# Mutating a nanobody against a bacterial heme-binding protein

A lysine projects from a helix of the target, a heme-binding protein from Pseudomonadota. It offers a binder two kinds of chemistry: a long hydrocarbon stem and a positively charged tip.

Target sequence: MITTDKRSLISVAAAQALIKEVVDHASGHNWKIAVVVVDPWGAVVAALRMDGVSAPVFDFAHDKAYTAGTLGTTTEAFQQRMASSDALRMGLVNRPRLCAWPGGLPLFSDGELVGGIGVSGAASDDDVTCAERARSALGLR

Starting nanobody (VHH): QVQLQESGGGLVQAGGSLRLSCAVSGITISEYFNYWYRQAPGKQRELVAIITNTDEIFYADSAKGRFTISRDNTKNTVYLQMDNLKPEDTAVYYCNAATLLEDYWGQGTQVTVSS

Modelled complex:
Amino acid sequence: MITTDKRSLISVAAAQALIKEVVDHASGHNWKIAVVVVDPWGAVVAALRMDGVSAPVFDFAHDKAYTAGTLGTTTEAFQQRMASSDALRMGLVNRPRLCAWPGGLPLFSDGELVGGIGVSGAASDDDVTCAERARSALGLR
Amino acid sequence: QVQLQESGGGLVQAGGSLRLSCAVSGITISEYFNYWYRQAPGKQRELVAIITNTDEIFYADSAKGRFTISRDNTKNTVYLQMDNLKPEDTAVYYCNAATLLEDYWGQGTQVTVSS
């Protein structure tokens, strides 16, 4: 009987490269953002808050990463699920760190959830674009 | 003053090879992540390859099996060996050296692959 399970985690090197892709894109548009990368347990692997970005905006990026990285779904899809059921809305709205705002993406490698990335500080569609471009550049899904 | 200078670009026939060089002064490249990007006309810049400060390597899908990134720390130079070139590899190629705090770009070198 196998008594243990093996999991792949996003590496710190990949997290650094993901953050660079996000910051390069945001800077090219003069957006000021925060970006957070977490592992599948929601632990922060790397994060960056651009100068002038407030603590609440950073906390949103963290919550987006946590939600997407632990649940394996985009924060936009999570938002849609919460909007579809009063029971879910009522039951989940008070859970700490769960975030139903677009801008959080799960990170999959070879079909395995390896973490999550969250971006906050630009418009919701632009936060998603930053995260999607970085994920795609590193060959993650 | 930090300077990154790409060279080795040019015109090559499909199926051919080129070796790009990025000569760096003002920083020690082995302390940085070293990136190659490319940008074709009218397209967004795309990541091609990474070599980390601990010699870990990443290739984008478009580069796997055909391109090789390497670094010579004694010459403070990063290379991109490009084999079996295709017309879709036509782009300006940029080298980059970065940490989370620092981000340095070269001016780019043109690679043109004719059919």
């Amino acid at each position: 009987m196998i008594t243990t399970d093996k999991r792949s985690l996003i590496s710190v090197a990949a997290a650094q490269a993901l953050i660079k892709e996000v910051v390069d894109h945001a800077s090219g548009h003069n957006w000021k953002i925060a970006v957070v990368v977490v592992d599948p347990w929601g632990a922060v692997v790397a994060a960056l808050r651009m100068d002038g970005v407030s603590a609440p905006v950073f906390d949103f990026a963290h919550d987006k990463a946590y939600t997407a990285g632990t649940l394996g779904t985009t924060t936009e899809a999570f938002q849609q699920r919460m909007a579809s059921s009063d029971a879910l809305r009522m039951g989940l709205v008070n859970r700490p760190r769960l975030c139903a705002w677009p801008g959080g993406l799960p990170l999959f490698s070879d079909g395995e959830l390896v973490g999550g990335i969250g971006v906050s500080g630009a418009a919701s569609d632009d936060d998603v674009t930053c995260a999607e471009r970085a994920r795609s550049a590193l060959g993650l899904r | 003053q930090v300077q990154l200078q790409e060279s080795g670009g040019g015109l090559v026939q499909a199926g051919g090879s080129l070796r790009l060089s990025c000569a760096v002064s003002g920083i020690t490249i082995s302390e940085y992540f070293n990136y190659w990007y490319r940008q074709a006309p009218g397209k967004q810049r795309e990541l091609v390859a990474i070599i980390t400060n601990t010699d870990e390597i990443f290739y984008a899908d478009s580069a796997k099996g055909r391109f090789t990134i390497s670094r010579d720390n004694t010459k403070n130079t990063v290379y991109l060996q490009m084999d079996n070139l295709k017309p879709e590899d036509t782009a300006v190629y940029y080298c980059n050296a970065a940490t989370l705090l620092e981000d340095y770009w070269g001016q780019g070198t043109q690679v043109t692959v004719s059919s």

Numbering runs sequentially along each chain and follows no antibody scheme. Nothing is measured in a lab: structures are computed, and each effect reflects a model's judgment of the interface.

The lysine is target K20, and binder Y35, Y37 and A98 gather around it. The same stretch of the target presents A13, Q16 and the acidic E21 and D24, while R133, A137 and L138 form a second patch. Each step mutates the parent, meaning the best design so far.

## Step 1: F33->Y

Binder F33, in CDR1, rests against target A13 and Q16. Adding a hydroxyl to its ring greatly reduces predicted binding. Y33 keeps both contacts and even gains a hydrogen bond to Q16, so the contacts do not explain the loss.

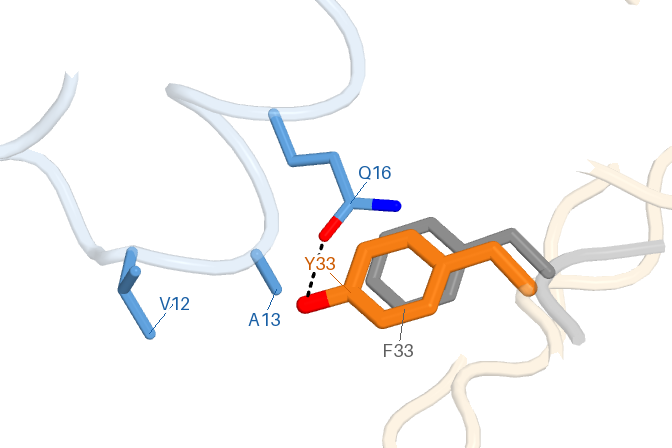
F33->Y beside target V12, A13 and Q16, with the old side chain gray, the new one orange and target residues blue. Dashes in these pictures mark polar contacts in a single prediction; some don't hold up in repeat predictions, and the text doesn't count them.

## Step 2: F33->D

The same ring over target A13 and Q16 becomes a short acid. Predicted affinity is far lower, and the model cannot place the nanobody reliably. Aspartate probably covers too little surface and is costly to remove from water.

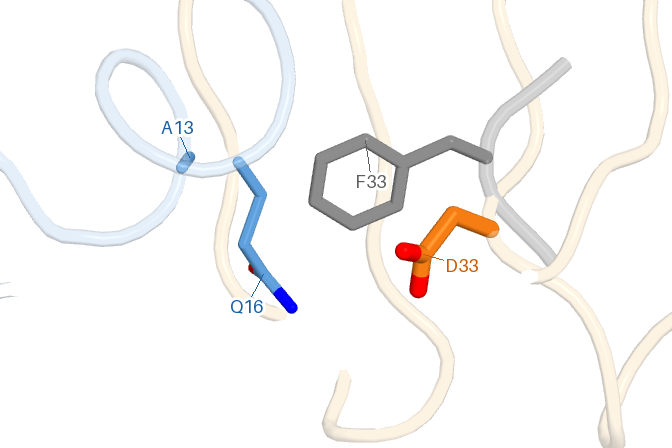
F33->D with target A13 and Q16.

## Step 3: E102->D

Binder E102, in CDR3, has no lasting contact with the target. Shortening it leaves predicted binding essentially unchanged. D102 also stays clear of the target and keeps the charge, which likely explains the tolerance. The starting design remains the parent.

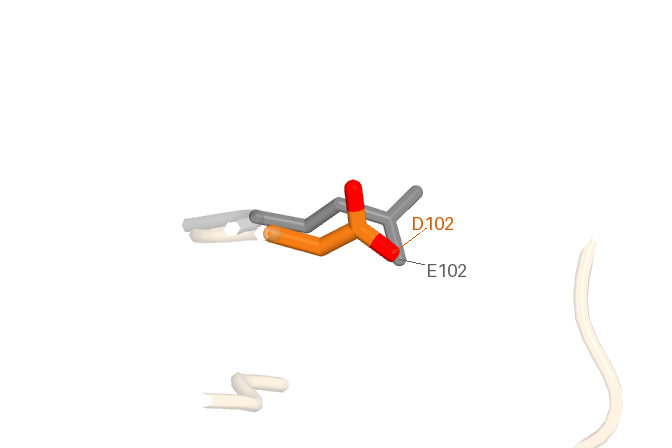
E102->D, with no target residue near enough to draw.

## Step 4: F58->S

In CDR2, binder F58 lies against target L138. Serine here is predicted to diminish binding sharply. No dependable binding geometry emerges, plausibly because a small polar group cannot replace the hydrophobic contact between ring and leucine.

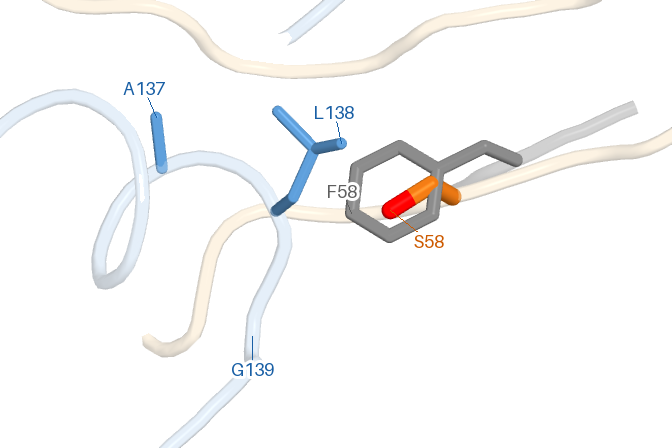
F58->S near target A137, L138 and G139.

## Step 5: E56->R

This mutation reverses the charge of a CDR2 residue that only grazes target A13. Predicted binding is strongly reduced. R56 finds no consistent partner, and losing so slight a contact hardly accounts for the effect.

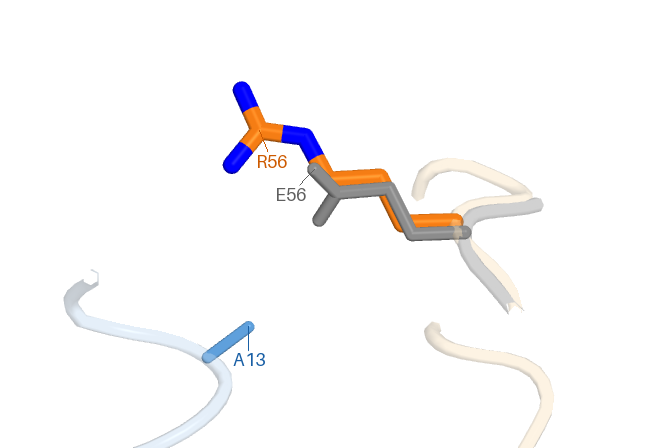
E56->R beside target A13.

## Step 6: F33->Y/A98->S

Tyrosine again replaces the ring at target A13 and Q16, while CDR3 residue A98, which touches target K20, becomes serine. The pair has lower predicted affinity than the parent.

Both positions keep their contacts, but binder framework residue L47 loses its contact with target A137. The drop is milder than with F33->Y alone, hinting that a polar group near K20 partly compensates.

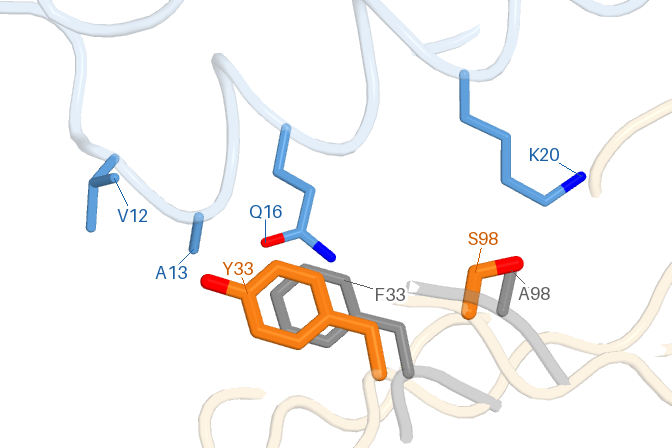
F33->Y/A98->S with target V12, A13, Q16 and K20.

## Step 7: A98->D/E102->D

Two CDR3 residues become aspartate: A98, which lies against target K20, and E102, which has no regular partner. Predicted binding is improved, and this variant becomes the parent.

D98 still touches K20, and D102 remains free. Binder L100 gains contact with K20, while binder Y37 loses its hydrogen bond to it. Since E102->D alone is neutral, A98->D is the likelier cause. Negative charge beside the lysine may help, although no D98 salt bridge is modelled.

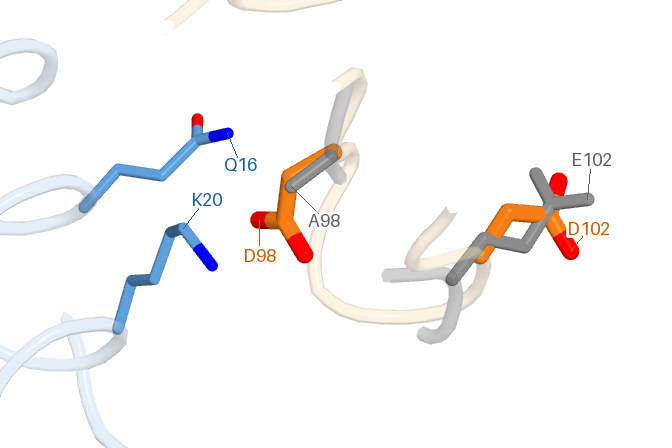
A98->D/E102->D with target Q16 and K20.

## Step 8: Y35->F/D103->E

Y35, in CDR1, leans on target K20 and here loses its hydroxyl. D103, in CDR3, is lengthened; in the parent it forms a salt bridge with K20 but also lies near the like-charged target D24.

Together the mutations lower predicted affinity greatly, leaving the complex uncertain. The hydroxyl may matter, or the longer acid may worsen repulsion from D24, but this step cannot separate the two.

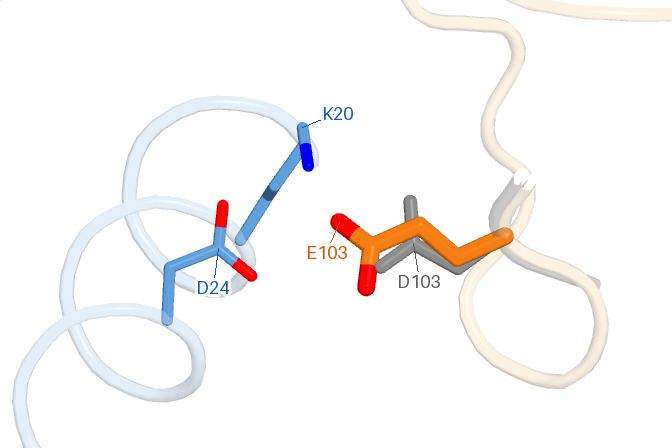
D103->E laid onto the parent's pose, with target K20 and D24.

## Step 9: F33->L/Y35->R

Two CDR1 rings are replaced, F33 at target A13 and Q16, and Y35 at target K20. A large loss of predicted binding follows, with no trustworthy placement of the binder. Leucine offers less flat surface, and arginine brings positive charge toward a lysine, so either could contribute.

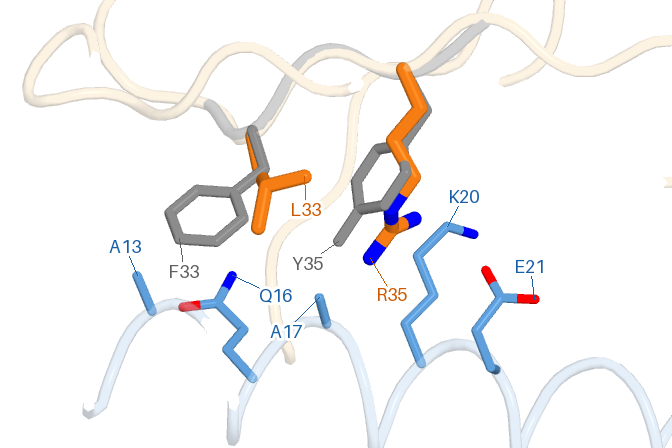
F33->L/Y35->R laid onto the parent's pose, with target A13, Q16, A17, K20 and E21.

## Step 10: I50->P/L100->Y

I50, in CDR2, brushes target A17 and L138, while L100, in CDR3, nestles among target Q16, I19, K20 and L48. With proline and tyrosine in their places, predicted affinity is much lower.

The model settles on no clear arrangement. Proline may distort the binder's backbone, or tyrosine may be too bulky for the leucine's niche; neither is tested alone.

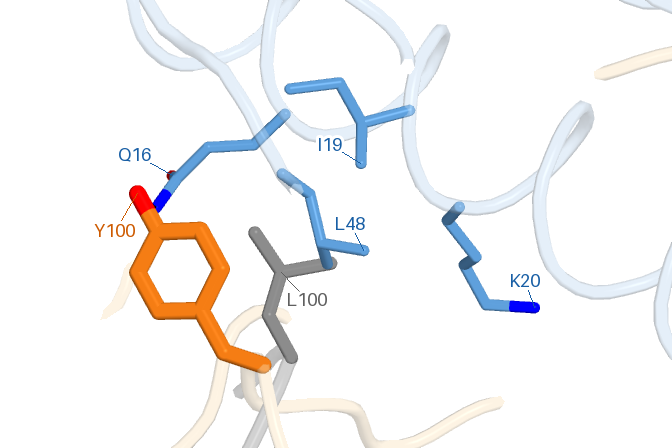
L100->Y among target Q16, I19, K20 and L48.

## Step 11: F33->N

A neutral amide replaces the binder ring at target A13 and Q16. Predicted binding falls steeply, and the docking becomes uncertain. Because asparagine fares like aspartate, loss of the nonpolar ring seems a better explanation than charge alone.

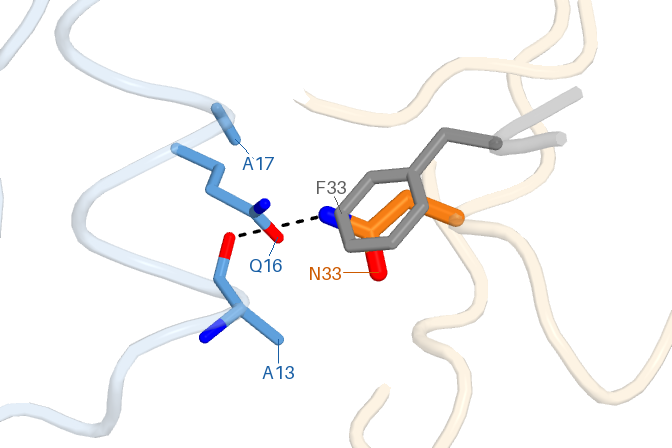
F33->N with target A13, Q16 and A17.

## Step 12: Y35->Q

Binder Y35, lying along target K20, now changes by itself. Glutamine is predicted to diminish binding greatly, and no reliable complex results. A flexible amide probably cannot support the lysine's stem as a broad ring does.

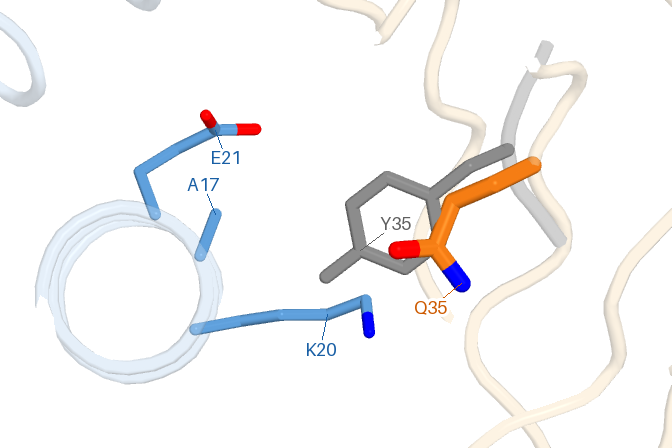
Y35->Q with target A17, K20 and E21.

## Step 13: T99->N

T99, in CDR3, makes only glancing contact with target Q16. With asparagine, predicted affinity is higher, and the mutation is carried forward.

N99 touches Q16 just as lightly, but binder Y37 regains its hydrogen bond to target K20. The benefit may be indirect, with removal of threonine's branched side chain letting the loop settle differently.

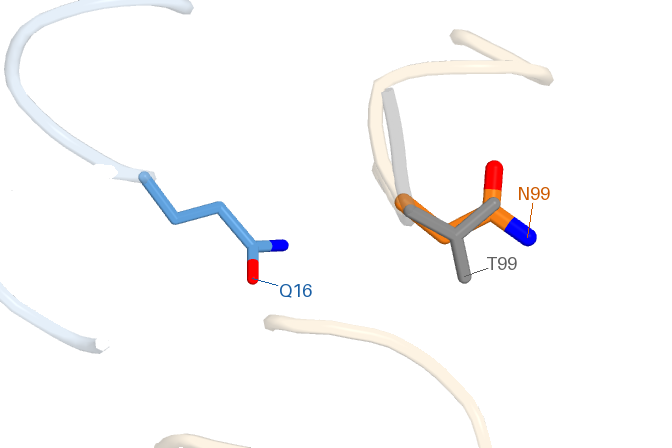
T99->N beside target Q16.

## Step 14: D103->N

Binder D103 pairs with target K20 while sitting close to the acidic target D24. Exchanging its carboxylate for an amide improves predicted binding, and the variant becomes the parent.

N103 gives up the salt bridge and forms a hydrogen bond to D24. Binder Y37 loses its packing against K20 but keeps the hydrogen bond. Turning a repulsion into a favorable polar contact apparently outweighs these losses.

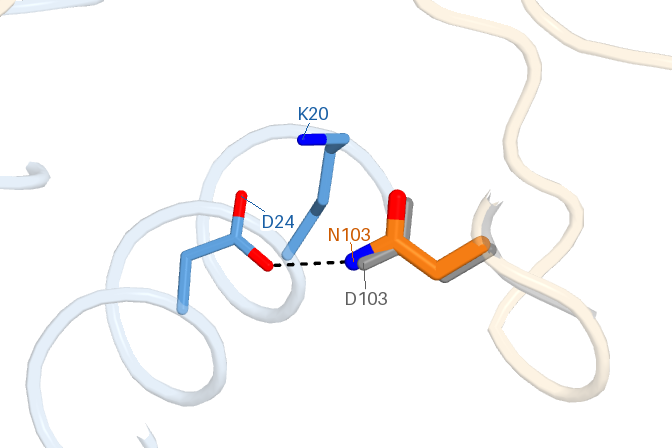
D103->N with target K20 and D24.

## Step 15: Y35->V/L100->I

In this parent, binder Y35 touches target K20, and binder L100 touches target Q16, I19 and K20. Both become residues that branch close to the backbone. Predicted binding is severely reduced, and the binder's position is unresolved.

Losing the ring could suffice, as step 12 suggests, so the effect of isoleucine itself remains unknown.

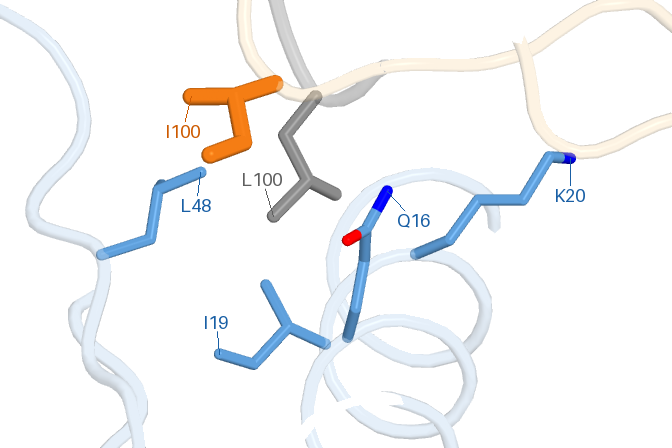
L100->I laid onto the parent's pose, with target Q16, I19, K20 and L48.

## Step 16: Y35->Q/I50->Y

Glutamine replaces the ring at target K20, and tyrosine replaces binder I50 at the edge of target A17 and L138. Predicted affinity ends up far below the parent's, without a convincing bound structure.

Y35->Q is already damaging alone in an earlier parent. The new ring offers no evident rescue, though its own effect is not isolated.

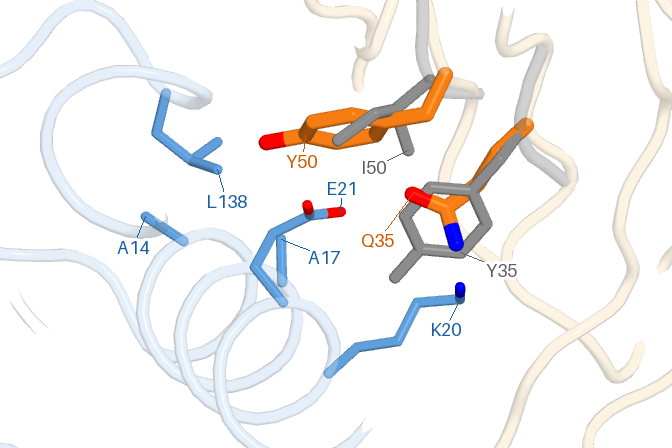
Y35->Q/I50->Y with target A14, A17, K20, E21 and L138.

## The final design: A98->D/T99->N/E102->D/D103->N

The best design is the one from step 14. Its mutations all lie in CDR3, its interface is modelled with confidence, and its predicted binding is greatly improved over the start.

Final sequence: QVQLQESGGGLVQAGGSLRLSCAVSGITISEYFNYWYRQAPGKQRELVAIITNTDEIFYADSAKGRFTISRDNTKNTVYLQMDNLKPEDTAVYYCNADNLLDNYWGQGTQVTVSS

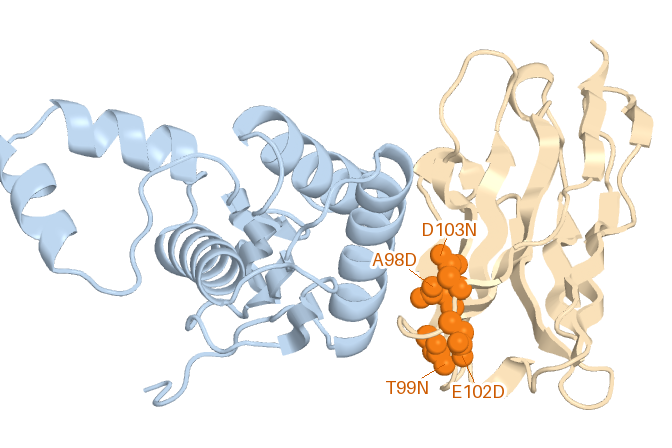
The final complex, with the target pale blue, the binder pale orange and side chains that differ from the start as orange spheres.

## What this target wants from a binder

The predictions favor keeping three binder rings: F33 against target A13 and Q16, Y35 along target K20, and F58 against target L138. Binder L100 adds nonpolar contact around target I19, though it is only ever changed alongside another residue. In the framework, Y37 hydrogen-bonds to target K20 and E21, Q44 does so to target R133, and L47 covers target A137; these three are untested by mutation.

In CDR3, the predictions favor polar groups matched to their neighbors: probably an acid at 98 beside target K20, asparagine at 99, and a neutral amide at 103 facing target D24. Position 102 appears to accept either acid.

They disfavor trading the rings for smaller polar residues, adding a hydroxyl at 33, placing arginine at 56, and leaving a negative charge at 103, even when it also pairs with the target's lysine.